Target, the tRNA-binding domain of the Bifidobacterium longum phenylalanine--tRNA ligase beta subunit: SQVTGPIVVGYVVDATPEPQKNGKTINWCHVDCGDEWNETDEDGNKVPRGIICGAPNMKAGEKVVVTLPGAVLPGDFKIEPRKTYGHISNGMCASERELGLGDNHNGIILLRQYGFSEAEYE

Starting design, an 85-residue minibinder: QNREFMQELKRIVLKFKKNPDEEKEAKEFKELFKKFGISSEEVKNYFIIAVIFFLLIGNSGDFISYIRNIKDLFFKYFDEEDEDQ

Folding the sequences together gives this model.
Amino acid sequence: SQVTGPIVVGYVVDATPEPQKNGKTINWCHVDCGDEWNETDEDGNKVPRGIICGAPNMKAGEKVVVTLPGAVLPGDFKIEPRKTYGHISNGMCASERELGLGDNHNGIILLRQYGFSEAEYE
Amino acid sequence: QNREFMQELKRIVLKFKKNPDEEKEAKEFKELFKKFGISSEEVKNYFIIAVIFFLLIGNSGDFISYIRNIKDLFFKYFDEEDEDQ
């Protein structure tokens, strides 16, 4: 029932739709979580995190709530890197239900839908 | 109108961040929502807004649990007032 660990607002730099044989389309996304939480490439540069997102409302340019490896969500659900859909997903974009804030699980939280403008992200 | 409400919401959240008191905070949210005529359906969104605000100002996920407790207490007091239900 506790929520702990690194959870941050991230900016979706890009989202590449990848249709699956089961009829679902997932997005392979790169999400900028700030220098503290971004990934480090082979040259030592900070780069957005690679994250798989199956939510139908995922879109590049949106600000989202990112649960990072080490975070624990309600139901003792631990966030870890996952090899899935041919990628390693290094985080999860959260819905209000996954954070225990509401019953809506039709999509992830988008800051724009709650009235936050682009200028409010730093 | 909306700006005044949002400023007041943020003020309450910041006030109790310094001196936590879940029950007192829930009662202050109730009075605020009553003042501006906020329906119970809309209240859920405003708690999500509070979480987003805390994440934007650099707080950790630990405040999500705190806000969830405030939400639960708010709905306890809201139901006890025999309103709108």
């Amino acid at each position: 029932s506790q929520v702990t660990g690194p959870i941050v607002v991230g900016y979706v730099v890009d989202a590449t739709p990848e249709p699956q044989k089961n009829g679902k389309t997932i997005n392979w996304c790169h999400v900028d979580c700030g220098d503290e939480w971004n990934e480090t490439d082979e040259d030592g540069n900070k780069v957005p995190r690679g994250i798989i997102c199956g939510a139908p409302n995922m879109k590049a340019g949106e600000k989202v709530v990112v649960t990072l490896p080490g975070a624990v969500l309600p139901g003792d659900f631990k966030i870890e890197p996952r090899k899935t859909y041919g990628h390693i997903s290094n985080g999860m974009c959260a819905s209000e239900r996954e954070l225990g804030l509401g019953d809506n699980h039709n999509g992830i939280i988008l800051l724009r839908q709650y009235g936050f403008s682009e200028a409010e992200y730093e | 109108q909306n700006r005044e409400f949002m400023q007041e919401l943020k003020r309450i959240v910041l006030k109790f961040k310094k001196n936590p008191d879940e029950e007192k905070e829930a009662k202050e949210f109730k009075e605020l929502f009553k003042k501006f005529g906020i329906s119970s359906e809309e209240v859920k969104n405003y708690f999500i807004i509070a979480v987003i605000f805390f994440l934007l100002i650099g707080n950790s996920g630990d405040f999500i649990s705190y806000i969830r407790n405030i939400k639960d207490l708010f709905f306890k007091y809201f139901d006890e007032e025999d309103e709108d239900q």

The site was largely hydrophobic. Binder helix 3 lay across target I7, V9, V65, L101, L111, Y114, F116 and Y121, while helix 4 met the target's N-terminus and its L99 to L101 stretch. All structures and changes in binding were computed, with nothing measured at the bench. Each trial mutated the incumbent, the best binder so far, and was compared with it.

## Trial 1: I48Y, V51F

Aromatic rings replaced I48, which touched target E96, L101 and Y114, and V51, which also touched L101. Predicted affinity fell sharply, and the starting design stayed. The variant could not be placed reliably, perhaps because the rings were too bulky to fit around target L101.

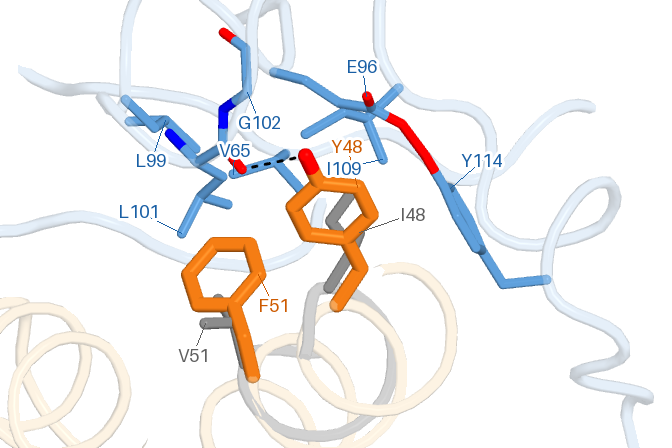
I48Y and V51F near target E96, L101 and Y114, with old side chains gray, new ones orange and target residues blue. In every panel, a dashed line is a polar contact in that particular model; the text follows the consensus of the predictions, so the two can differ.

## Trial 2: I49L, L55W

I49 rested on target Y114 and F116, and L55 on target I7 and V65. The mutations were predicted to be strongly deleterious and were dropped. No dependable binding mode emerged. Crowding by tryptophan seemed the likelier cause, though neither change was tested alone.

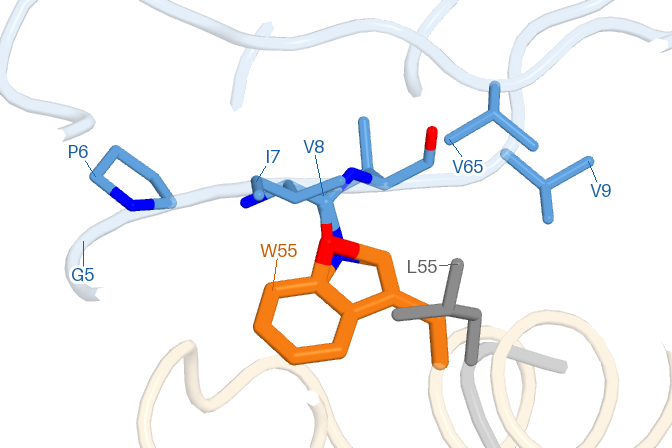
L55W beside target I7, V9 and V65.

## Trial 3: L55R, I64E

Charged residues replaced L55, against target I7 and V65, and I64, against target V3, I7 and L99. Predicted binding was greatly reduced, so the incumbent stood. The complex's arrangement was uncertain, plausibly because burying charges on a nonpolar surface is costly.

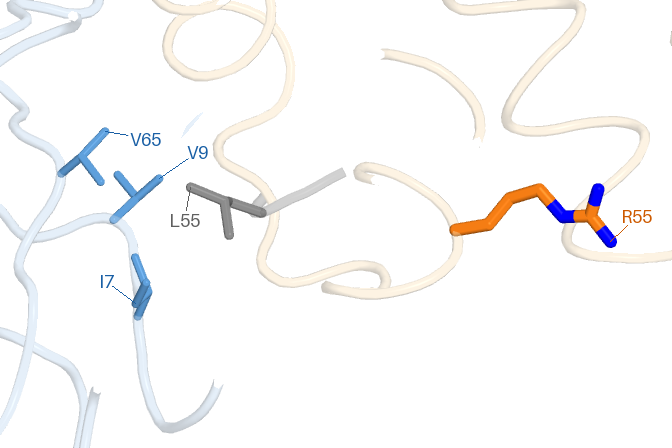
L55R overlaid on the earlier design's pose, with target I7, V9 and V65.

## Trial 4: I48N, I52N

I48 contacted target E96, L101 and Y114, while I52 contacted target L111, Y114 and F116. Asparagine at both positions was expected to hurt badly and was discarded. No trustworthy placement was found; small polar amides probably covered this oily patch poorly.

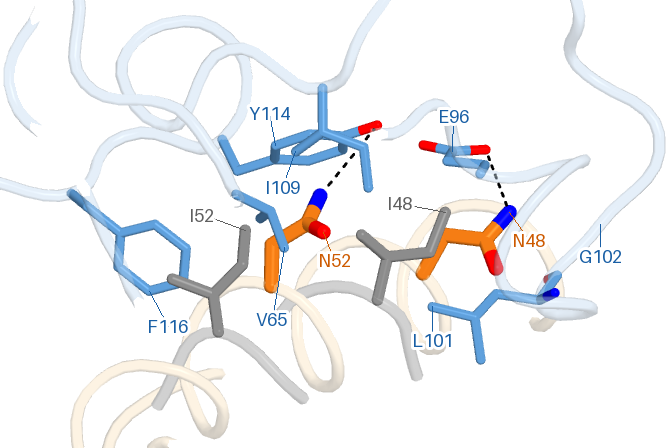
I48N and I52N with target L101, Y114 and F116.

## Trial 5: K44S, I49V

K44 only grazed target D103, and I49 lay on target Y114 and F116. Predicted affinity rose, making this the incumbent. S44 had no lasting contact, while V49 kept both aromatic partners. Binder M6 and F53 now reached target F116, although L56 lost target L111. Shorter side chains may have let the binder settle differently.

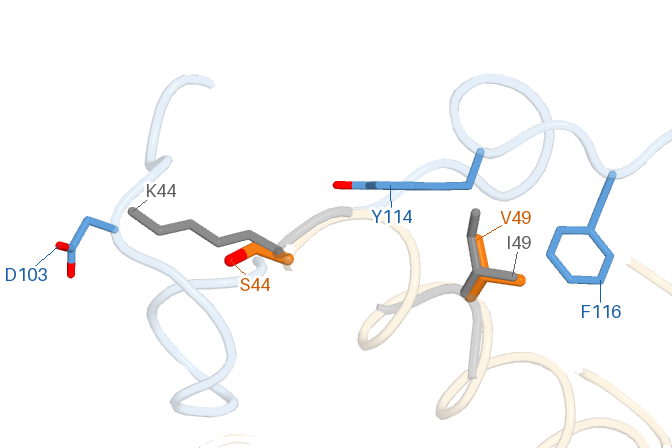
K44S and I49V with target D103, Y114 and F116.

## Trial 6: M6R, R68I

M6 touched target F116; R68 lay against target G100 and L101 and hydrogen-bonded to the G100 backbone. The mutations were predicted to be beneficial and were kept. R6 hydrogen-bonded to the backbone of target Y114 and G115, while I68 contacted target S1, G100 and L101. The new bonds may have outweighed the lost one.

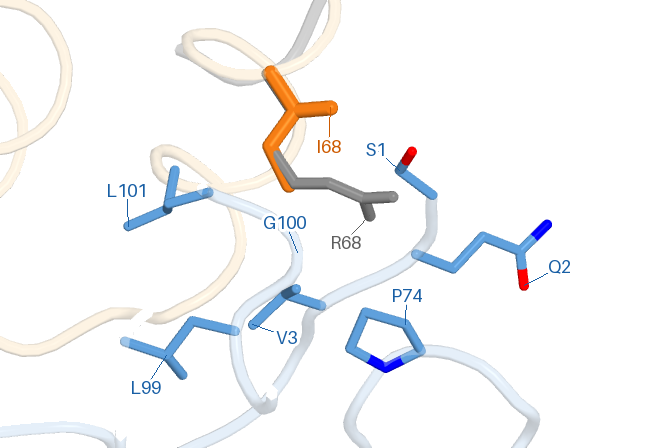
R68I near target S1, G100 and L101.

## Trial 7: I48V, F53M, N59A, I64V

On the target, I48 touched E96, L101 and Y114; F53 touched F116; N59 touched V8; and I64 touched V3, I7 and L99. Predicted binding was improved, and all four mutations were carried forward. V48 added target I109 and M53 retained F116, but A59 made no stable contact and V64 kept only V3. These mixed changes did not explain the gain.

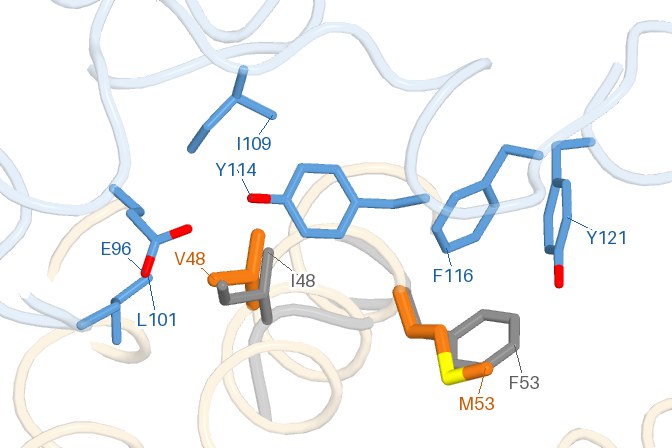
I48V and F53M with target L101, I109, Y114 and F116.

## Trial 8: S44Q, D82E

S44 brushed target E96 and L101, while loop residue D82 had no regular partner. The variant had higher predicted affinity and became the incumbent. Q44 merely skimmed target L101 and G102, and E82 stayed unengaged, leaving the reason unclear.

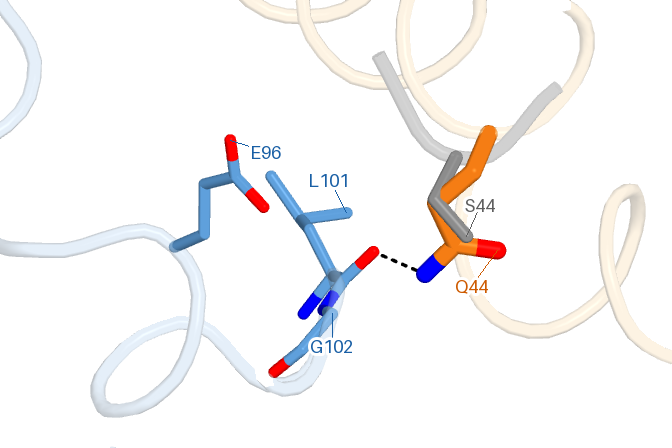
S44Q beside target E96, L101 and G102.

## Trial 9: F36Y, N45P

F36 lay outside the interface in helix 2, and N45 touched target Y114. Together the mutations were expected to help, and both were adopted. Y36 remained uninvolved and P45 kept Y114. Neighbouring Q44 gained a hydrogen bond to target E96 and contact with G102. Proline, often tolerated near a helix's start, may have helped position it.

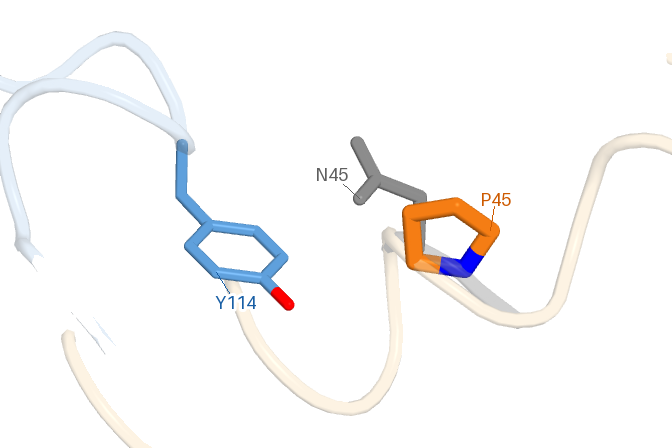
N45P against target Y114.

## Trial 10: L55I, S65N

L55 sat on target I7, V9 and V65, and binder S65 hydrogen-bonded to the target V3 backbone. Predicted affinity was much lower, and neither mutation was kept. N65 preserved that bond, but I55 touched target V8 and V9, losing I7 and V65. Isoleucine's branching may have suited this spot less than leucine's.

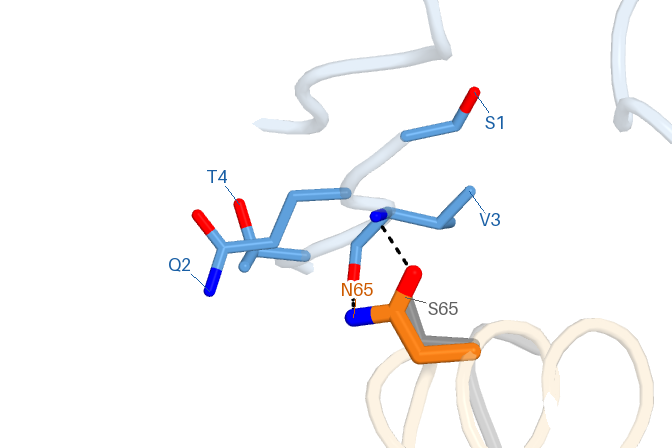
S65N near target Q2 and V3.

## Trial 11: R6K, K10R, V49M, L56K

R6 bonded to the backbone of target Y114 and G115, and K10 had no persistent contact. V49 touched target Y114 and F116, and L56 touched target V9, L111, F116 and Y121. Predicted binding was reduced, so the incumbent remained. K6 traded its Y114 bond for a salt bridge to target E120, M49 lost Y114, and K56 kept only Y121. Lost hydrophobic packing probably outweighed the new charge pair.

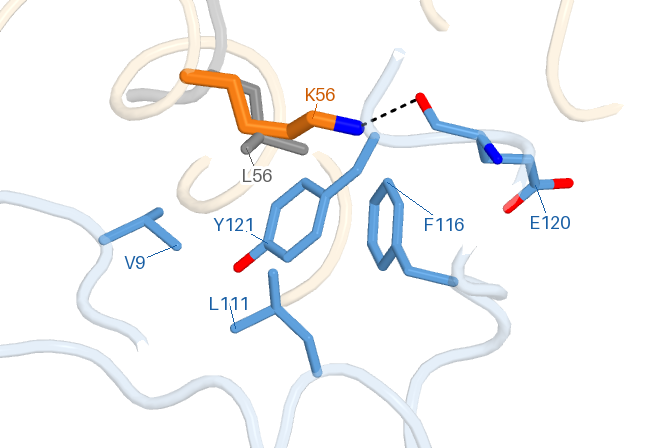
L56K among target V9, L111, F116 and Y121.

## Trial 12: L56G, D62T

L56 covered target V9, L111, F116 and Y121, whereas D62 scarcely reached target V3, T4 and G5. A steep fall in predicted affinity ruled the pair out. G56 only grazed Y121 and T62 only V3. Binder I52 picked up target Y121, but removing the leucine likely left a cavity.

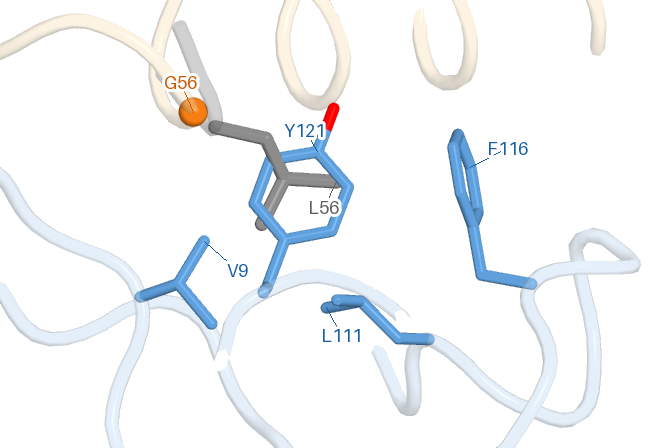
L56G with target V9, L111, F116 and Y121.

## Trial 13: F29L, Q44K, G61T, S65N

F29 was outside the interface, Q44 hydrogen-bonded to target E96 and L101, G61 brushed target V3, G5 and I7, and S65 bonded to target V3. The set was predicted to be highly deleterious and was rejected. K44 swapped glutamine's bonds for a salt bridge to target D103, while T61 and N65 added contacts along the target's N-terminus. The lost bonds or crowding at position 61 could have been responsible.

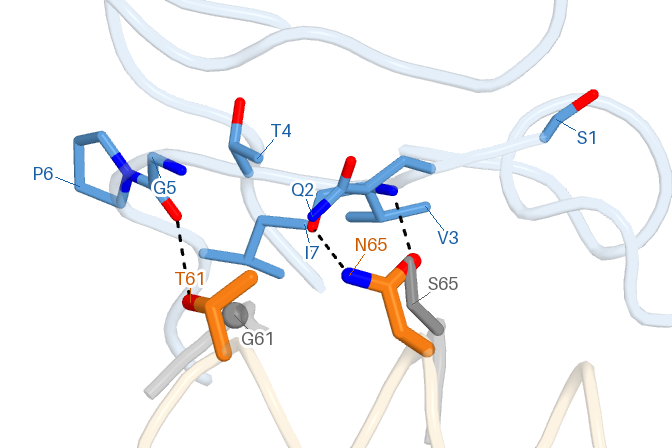
G61T and S65N along target S1 to I7.

## Trial 14: V49I, G61D

V49 touched target Y114 and F116, and G61 lay just within reach of target V3, G5 and I7. These mutations were expected to hurt considerably, and the incumbent held. I49 kept the same partners, and D61 pressed on target G5. Aspartate may have fitted poorly so near the target backbone, though V49I also reversed part of trial 5.

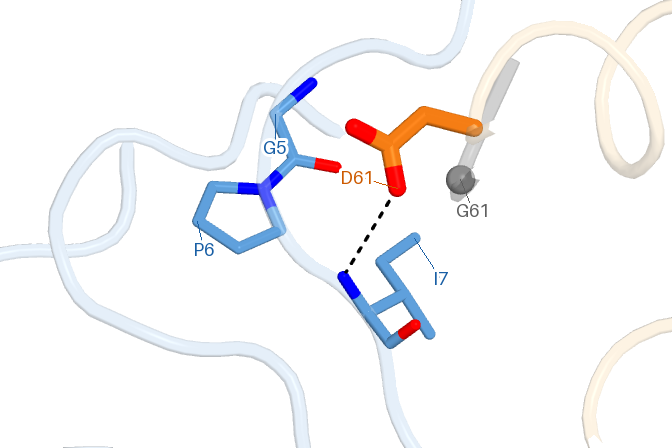
G61D beside target G5, P6 and I7.

## Trial 15: R6M, P45L

R6 bonded to the backbone of target Y114 and G115, and P45 leaned on Y114. Predicted affinity fell markedly, and both mutations were dropped. M6 hardly reached Y114; L45 still touched it, but Q44 lost its bond to target E96. The missing hydrogen bonds offered a plausible explanation.

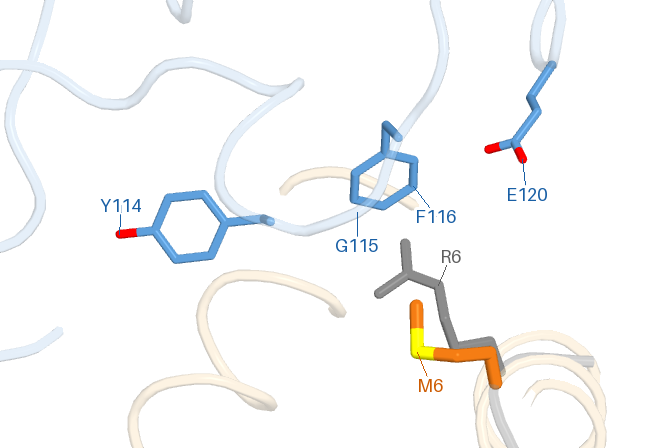
R6M near target Y114, G115 and F116.

## Trial 16: D62G, V64I, S65M, I67R

In helix 4, D62 skimmed target V3 to G5, V64 touched target V3, S65 bonded to its backbone, and I67 grazed target L101. Predicted binding was severely reduced, leaving the incumbent in place. I64 regained target I7, but M65 lay on Q2 and V3 without the hydrogen bond. G62 and R67 made little or no contact, and binder R6 lost target G115. Lost backbone bonds may again have mattered.

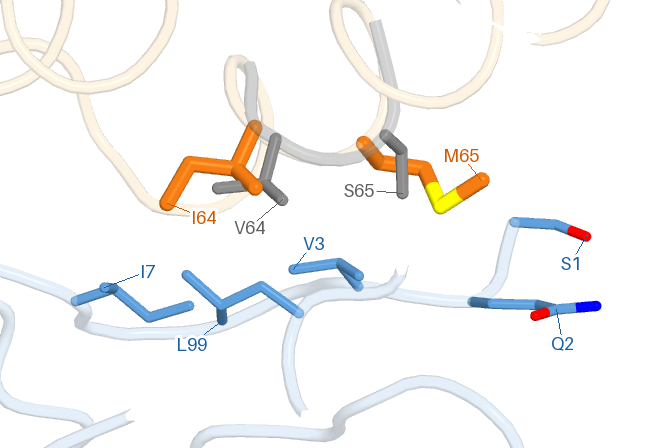
V64I and S65M with target Q2, V3 and I7.

## The best design and what the target favored

The best design came from trial 9, with far higher predicted affinity than the start. It carried M6R, F36Y, K44Q, N45P, I48V, I49V, F53M, N59A, I64V, R68I and D82E.

Final sequence: QNREFRQELKRIVLKFKKNPDEEKEAKEFKELFKKYGISSEEVQPYFVVAVIMFLLIGASGDFVSYIINIKDLFFKYFDEEEEDQ

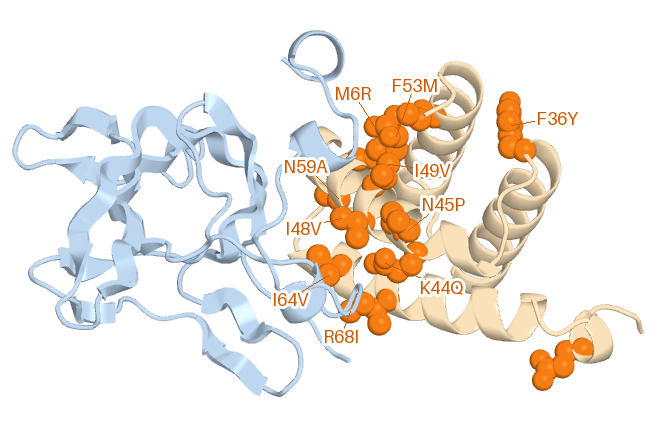
The final complex, with the target pale blue, the binder pale orange and side chains that differ from the start as orange spheres.

Because mutations always came in groups, preferences at single positions remained inferences. The predictions favored an aliphatic face on binder helix 3: V48, V49, V51 and I52 over target L101, Y114 and F116, with L55 on target I7, V9 and V65 and L56 on target V9, L111, F116 and Y121. Binder P45, M53, V64 and I68 extended this nonpolar surface.

At the rim, the predictions favored hydrogen-bonding side chains: R6 to the backbone of target Y114 and G115, Q44 to target E96, and S65 to the target V3 backbone. They disfavored designs that put aromatic rings at binder positions 48, 51 or 55, introduced polar or charged residues into the hydrophobic face, removed the side chain at 56, or enlarged G61.